# A nanobody against the FDX-ACB domain of phenylalanine--tRNA ligase

## The starting design and how it sits

The starting design is a 112-residue nanobody set against a helix and the adjoining loop of its target, the FDX-ACB domain of the phenylalanine--tRNA ligase beta subunit from Leptospira interrogans serogroup Icterohaemorrhagiae serovar copenhageni.

Target: SQFPEAEIDLSILVGEKENTNVFTDLVKLERIPELKEGWVYSQFMGGNVPEGKKSVSYRFRLVNYERTFTQERIKEISDQLVILAGKNGFVLR

Starting nanobody: EVQLVESGGGLVQAGGSLRLSCVASGIDIEGLFLAWYRQPPGNERDWVATIYKSSTDYADSVKGRFTVSRDNAKNTLYLQMNSLEPEDTATYYCWDNKRDIWGQGTLVTVSS

Predicted starting complex, target first:
């Protein structure tokens, strides 16, 4: 793309032994046109993370082939991901 | 201390309406991710509705019948339930996602 890409980071609590792909699979089903890929870049246990849980951080790469992202559009996509996580029972971090 | 307290449950005939309230103390609810869940007798807790900023979302089983809203001045989350069905019988809970805090619940019983 000739336009700058954007990124969204999102962290959620997941069961310590739970597969981190569950959330990325749910995101794929949303079929957000600008969202091209997402991956786990960090996992953390300890500190203020509840016992039996881990904090999983996801990064999502956004691409627009037609125009530069507005802050409003990035925020819309971010909010959609937050709602998706919460309605599926994940605690957001 | 943060608390969520639900109220407004009761016995209602099928086809009737109820409005549930969730009063928050110790936090400002403006813009927060808040949700309603329900637990039917003998079953697991099911998601009902979510509000986050100005966005709302609903479980398929309640779309068109239930409306979630918040009143920032009263620090209160609402669930307006219309066209109630016996399958809506459950204990209803409000949830603050960020703090993972639940209210005590309010029982809704829908008679046929």

Nothing here is measured in a laboratory: a model predicts every structure, and its assessment of the interface decides each outcome. Numbering runs sequentially along each chain and follows no antibody scheme.

On the target helix, binder Phe33 in CDR1 lies against Val82, Ile83 and Gly86, and binder Tyr52 in CDR2 covers Asp79, Val82 and Ile83. Binder Lys53 forms a salt bridge with target Asp79 while sitting near the like charge of target Lys75. Target Lys87 pairs with binder Asp57 and rests against framework Trp47. CDR3 meets the target loop, Gly89 to Leu92, through Trp95, Asn97 and Asp100.

Each variant is built from, and compared with, the best design so far, called the working design. All mutations are in the binder.

## The CDRs along the helix

The first variant combines G31D in CDR1 with D57Y in CDR2, and is a poorer predicted binder. Gly31 has no steady target contact, whereas Asp57 pairs with target Lys87, a salt bridge that tyrosine cannot make. The variant has no reliable placement on the target. The lost charge pair is a plausible cause, but the added aspartate may also matter.

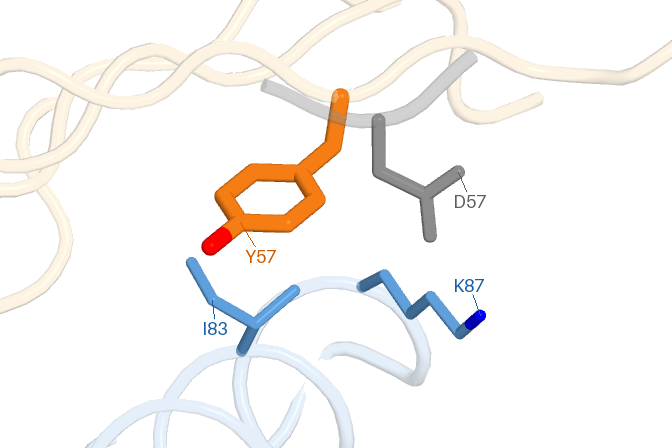
D57Y beside target Ile83 and Lys87, with the old side chain in gray, the new one in orange and target residues in blue. In every panel, a dashed line is a polar contact in that particular model; the text follows the consensus of the predictions, so the two can differ.

With F33Y and W95L, the nanobody is expected to be a much weaker binder. Phe33 gains a hydroxyl where it meets the helix, while Trp95, which lies on target Gly89, shrinks to leucine. The model cannot dock this variant with confidence, and the pair alone does not show which mutation is responsible.

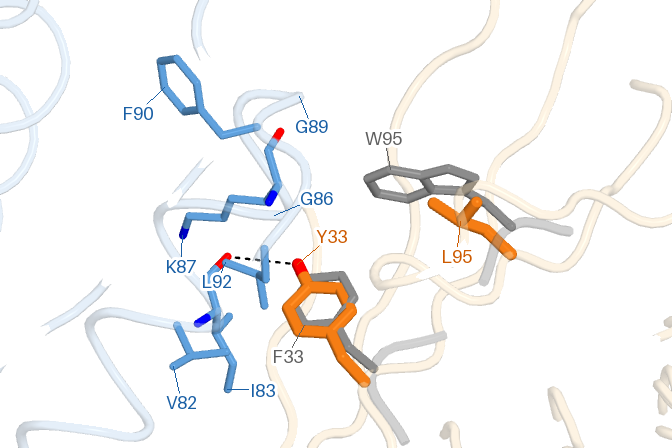
F33Y and W95L, with target Val82, Ile83, Gly86, Lys87 and Gly89.

D57Q alone gives a far poorer predicted binder. Glutamine is polar but neutral, so the salt bridge to target Lys87 is no longer possible, and the binding position becomes uncertain. The starting design appears to lean heavily on that charge pair.

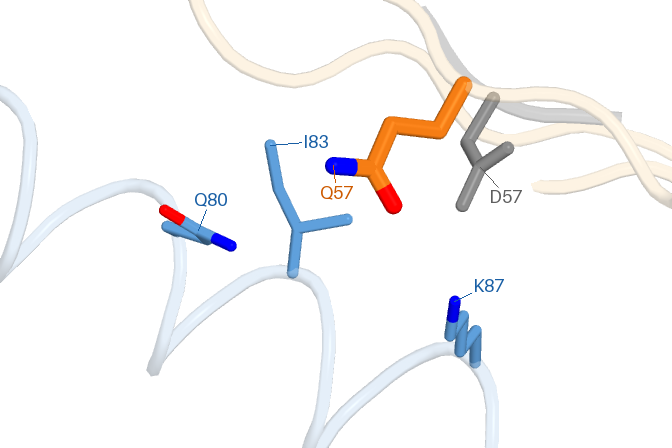
D57Q near target Gln80, Ile83 and Lys87.

Next come K53R and N97Y, which together make a much weaker expected binder, with no dependable pose. Arginine keeps the charge that binder Lys53 offers target Asp79. Tyrosine is the more drastic change, replacing a small amide that hydrogen-bonds to the backbone of target Phe90 and Leu92. Chemistry casts suspicion on position 97, though neither mutation is isolated.

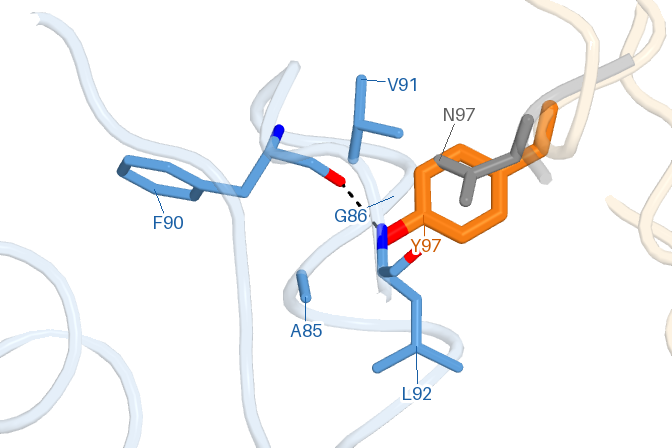
N97Y among target Ala85, Gly86, Phe90, Val91 and Leu92.

F33Y by itself is a better predicted binder. The ring keeps its contacts with target Val82, Ile83 and Gly86, and the new hydroxyl hydrogen-bonds to the backbone of Ile83 and Lys87. The gain probably comes from adding a polar anchor without giving up any packing. This also suggests that W95L drives the loss in the earlier pair. F33Y enters the working design.

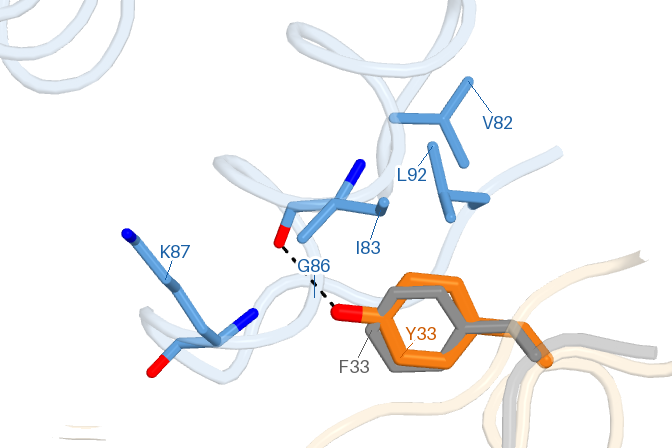
F33Y with target Val82, Ile83, Gly86, Lys87 and Leu92.

## CDR3 and the target loop

A variant carrying N97T and D100M is expected to be a far weaker binder. In the working design, binder Asn97 bonds to the loop backbone and touches target Val91 and Leu92, while binder Asp100 also leans on Val91. Methionine might seem a good partner for valine, but no convincing complex emerges. Threonine may be too short for the backbone bonds, although either mutation could be at fault.

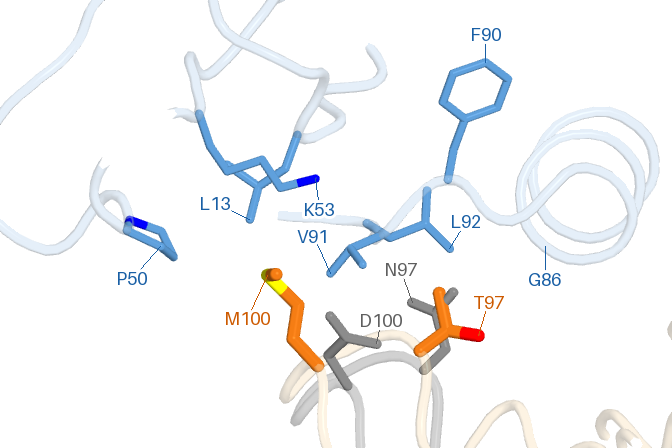
N97T and D100M, with target residues including Phe90, Val91 and Leu92.

The single mutation N97D yields a much poorer predicted binder, again without a trustworthy pose. Aspartate has almost the shape of asparagine, but it carries a negative charge and cannot donate a hydrogen bond. The likely lesson is that the backbone of target Phe90 and Leu92 needs the amide, which can both donate and accept.

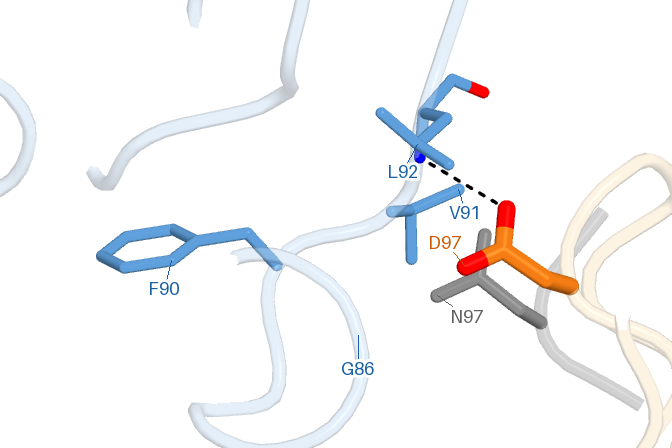
N97D facing target Gly86, Phe90, Val91 and Leu92.

Pairing W95Y with N97T also produces a far weaker expected binder. Binder Trp95 now spans target Gly86 and Gly89, where the absence of side chains lets a broad ring approach the backbone. Tyrosine offers less surface, and threonine removes the amide at 97. The model finds no secure placement, and the two effects cannot be separated.

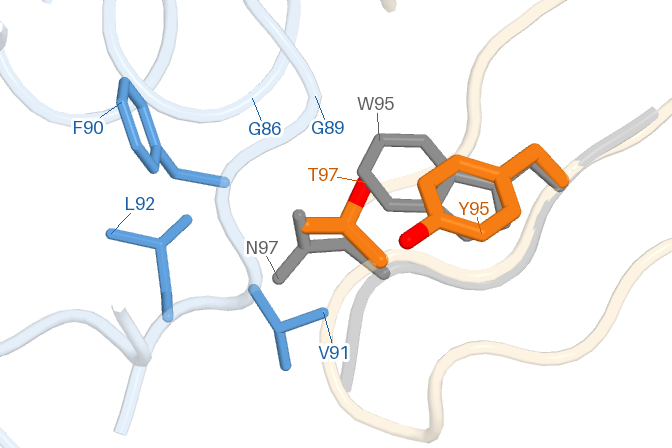
N97T and W95Y laid onto the earlier design's pose, with target Gly86 and Gly89 to Leu92.

Y52W with N97H is a much poorer predicted binder. Tryptophan enlarges the ring that covers target Asp79, Val82 and Ile83. Histidine can donate and accept hydrogen bonds, but with more bulk and a different geometry than asparagine. Either change might spoil the fit, and with the docking uncertain there are no new contacts to inspect.

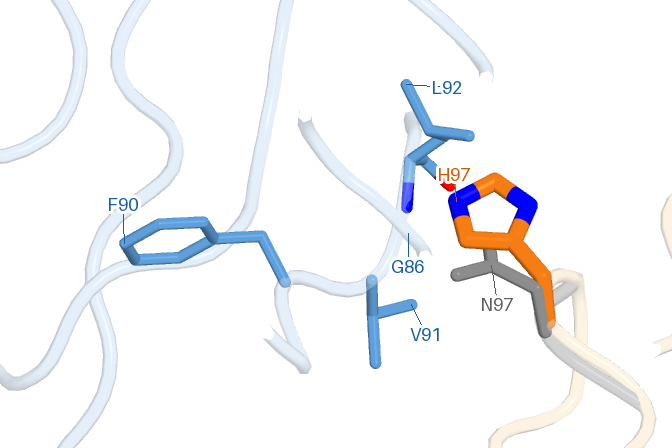
N97H laid onto the earlier design's pose, beside target Gly86, Phe90, Val91 and Leu92.

## Around target Ile83 and Lys87

Y33F and Y52H together are expected to make a far weaker binder. The first removes the hydroxyl that bonds to the helix backbone, and the second puts a smaller, more polar ring over target Val82 and Ile83. The pose is no longer well defined. Since the starting design does dock with Phe33, His52 probably adds to the damage.

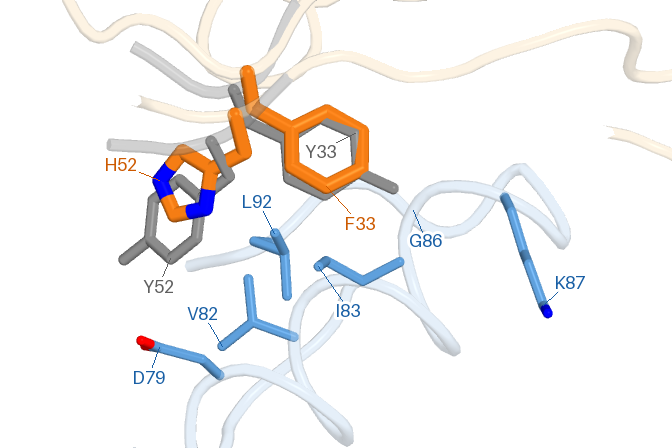
Y33F and Y52H, with target Asp79, Val82, Ile83, Gly86 and Lys87.

Y33S gives a much poorer predicted binder. Serine keeps a hydroxyl but only grazes target Val82 and Leu92, losing both the close packing and the backbone hydrogen bonds. The hydroxyl seems useful only when a ring carries it out to the helix.

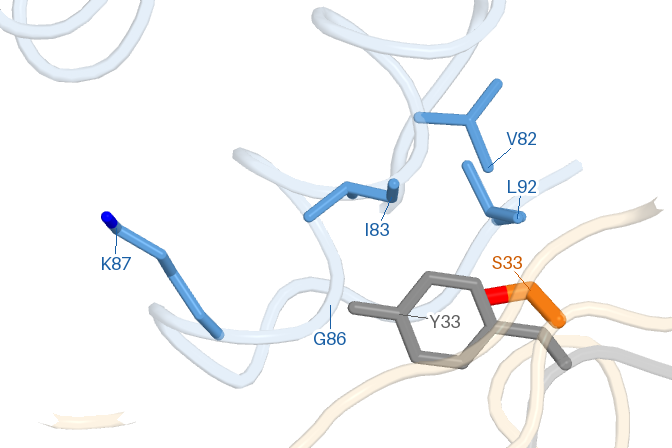
Y33S near target Val82, Ile83, Gly86, Lys87 and Leu92.

With D57E, the nanobody is about as good a predicted binder as before. Glutamate preserves the salt bridge with target Lys87, and its longer chain adds contact with Ile83, to no clear benefit. Set beside D57Q, this suggests that charge matters more than length in this setting. The working design keeps Asp57.

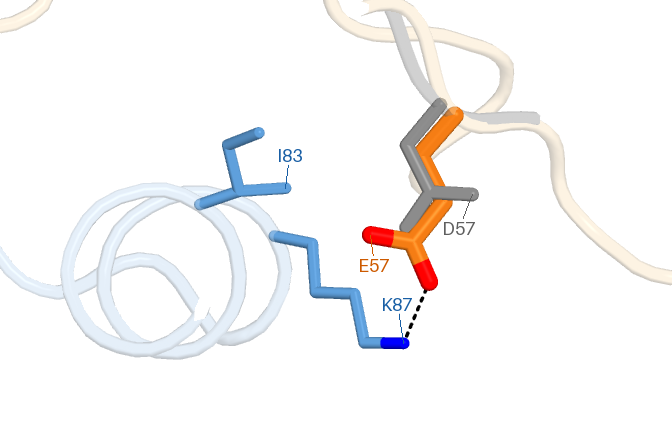
D57E beside target Ile83 and Lys87.

The Y33H variant is expected to be a much weaker binder. Histidine stays against target Val82 but loses Ile83, Gly86 and the backbone hydrogen bonds. A polar aromatic ring is evidently not enough, and the position appears to need the reach of tyrosine.

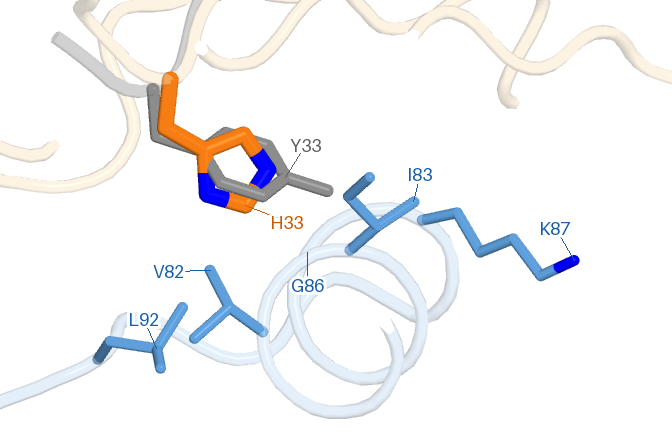
Y33H near target Val82, Ile83, Gly86, Lys87 and Leu92.

T50L, in CDR2, makes a far poorer predicted binder. Binder Thr50 only brushes target Ile83 and Lys87, whereas leucine presses against both. The contacts do not explain the loss. Crowding of neighbouring side chains is one possibility, and added contact clearly need not mean a better design.

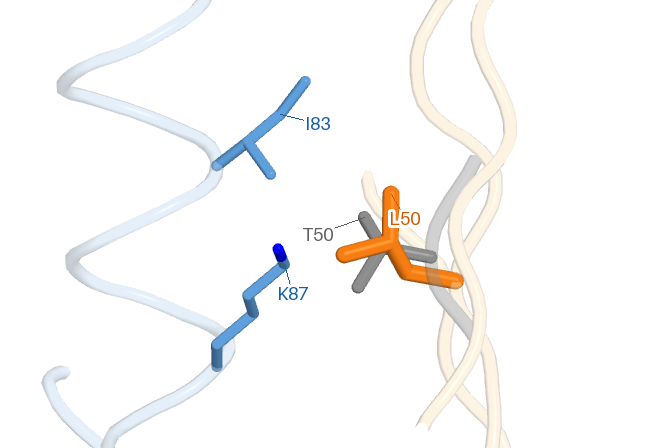
T50L against target Ile83 and Lys87.

## The CDR2 and CDR3 flanks

Combining S55K with D57A gives a better predicted binder. Binder Ser55 has only slight contact with target Ile83, but lysine lies along Ile83 and Asp79 and forms a salt bridge with the latter. Ala57 gives up the bridge to target Lys87 and just skims Ile83. The new charge pair may compensate for the old one, so an acid at 57 is not indispensable. Neither mutation can be credited alone, and both join the working design.

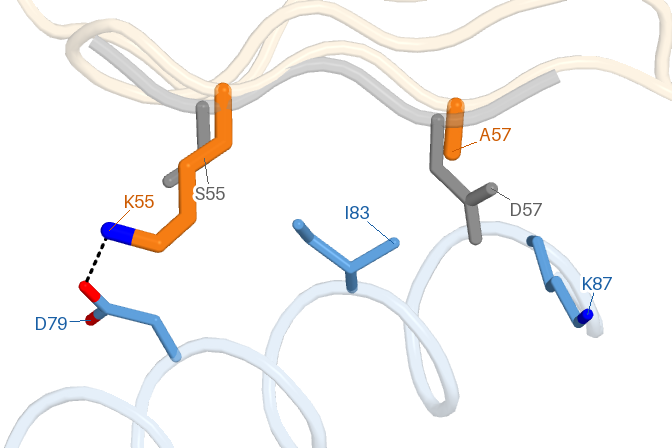
S55K and D57A, with target Asp79, Ile83 and Lys87.

A57V with K98G is expected to be a weaker binder. Valine sits more firmly on target Ile83, and binder Lys53 gains packing against target Asp79, while glycine loses the light touch of binder Lys98 on target Val91. These small shifts do not readily explain the result. Glycine may loosen CDR3, or the branched valine may fit less well.

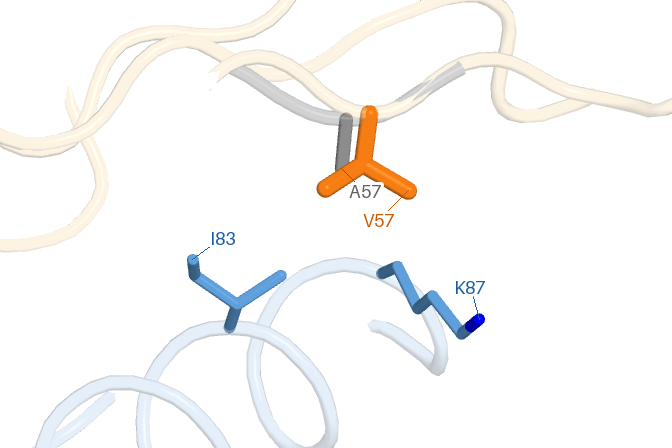
A57V beside target Ile83 and Lys87.

The combination of Y33F and K55T is a much poorer predicted binder. Phenylalanine still covers target Val82, Ile83, Gly86 and Leu92, but loses the backbone hydrogen bonds. Threonine stays on Ile83 but loses Asp79 and its salt bridge. With most of the packing intact, the polar links look important, though their separate shares are unknown.

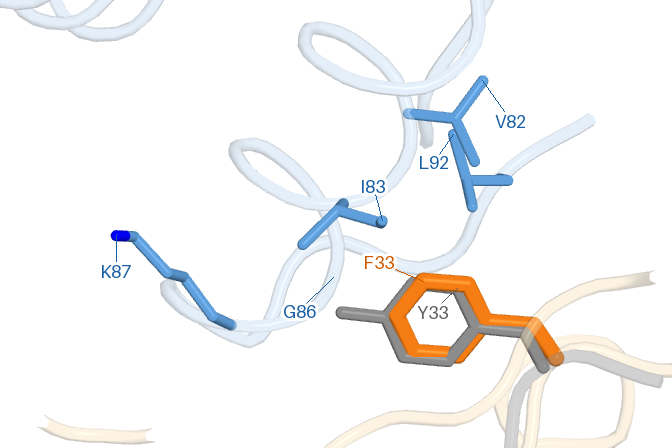
Y33F with target Val82, Ile83, Gly86, Lys87 and Leu92.

N97W and K98F together make a far weaker expected binder. Two large aromatic residues replace the amide that bonds to the loop backbone and the lysine that grazes target Val91. The model settles on no reliable complex. This fits the other replacements of Asn97, although Phe98 may contribute.

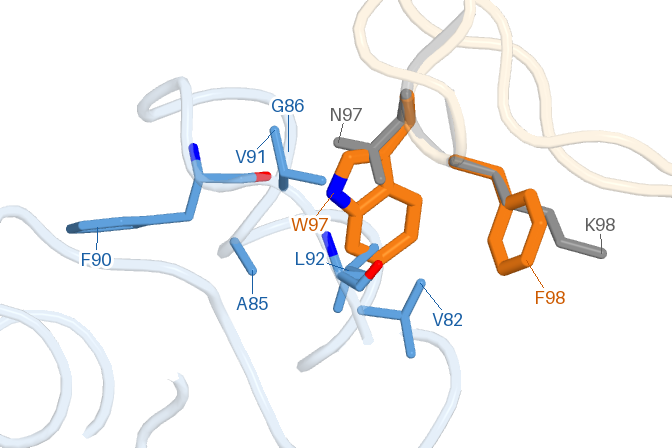
N97W and K98F laid onto the earlier design's pose, with target Gly86, Phe90, Val91 and Leu92.

## The whole complex

The best design overall carries F33Y, S55K and D57A. It is a far better predicted binder than the starting nanobody, and its interface is modelled with confidence.

Final design: EVQLVESGGGLVQAGGSLRLSCVASGIDIEGLYLAWYRQPPGNERDWVATIYKSKTAYADSVKGRFTVSRDNAKNTLYLQMNSLEPEDTATYYCWDNKRDIWGQGTLVTVSS

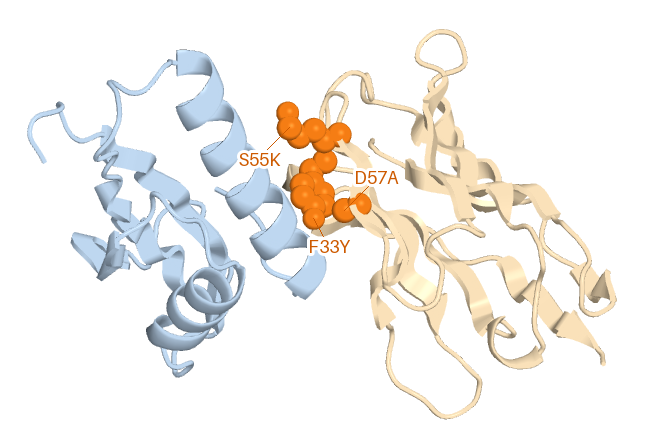
The whole final complex, with the target in pale blue, the binder in pale orange and the side chains that differ from the start as orange spheres.

## What this target wants from a binder

On the target helix, the predictions favor aromatic cover for Val82, Ile83 and Gly86, combined with hydrogen bonds to the backbone. Tyrosine at binder position 33 supplies both and outperforms phenylalanine, histidine and serine. Binder Tyr52 extends the cover, and Trp95 lies over target Gly86 and Gly89. Both are best retained, although they are only ever replaced alongside other mutations. In the framework, Trp47 rests on target Lys87, and Tyr37 hydrogen-bonds to the backbone of Gly86 and Gly89.

On the target loop, the predictions favor asparagine at binder position 97, bonded to the backbone of Phe90 and Leu92, with binder Asp100 against Val91. Every variant lacking Asn97 fares far worse, even the one with similarly shaped aspartate.

The favored charge arrangement places binder Lys53 and Lys55 at target Asp79, with a small alanine at 57. While position 55 is serine, an acid at 57 facing target Lys87 is preferred to glutamine. The changes to avoid are those that sacrifice the backbone hydrogen bonds, remove a salt bridge without supplying another, or add bulk merely to gain contact, as leucine does at binder position 50.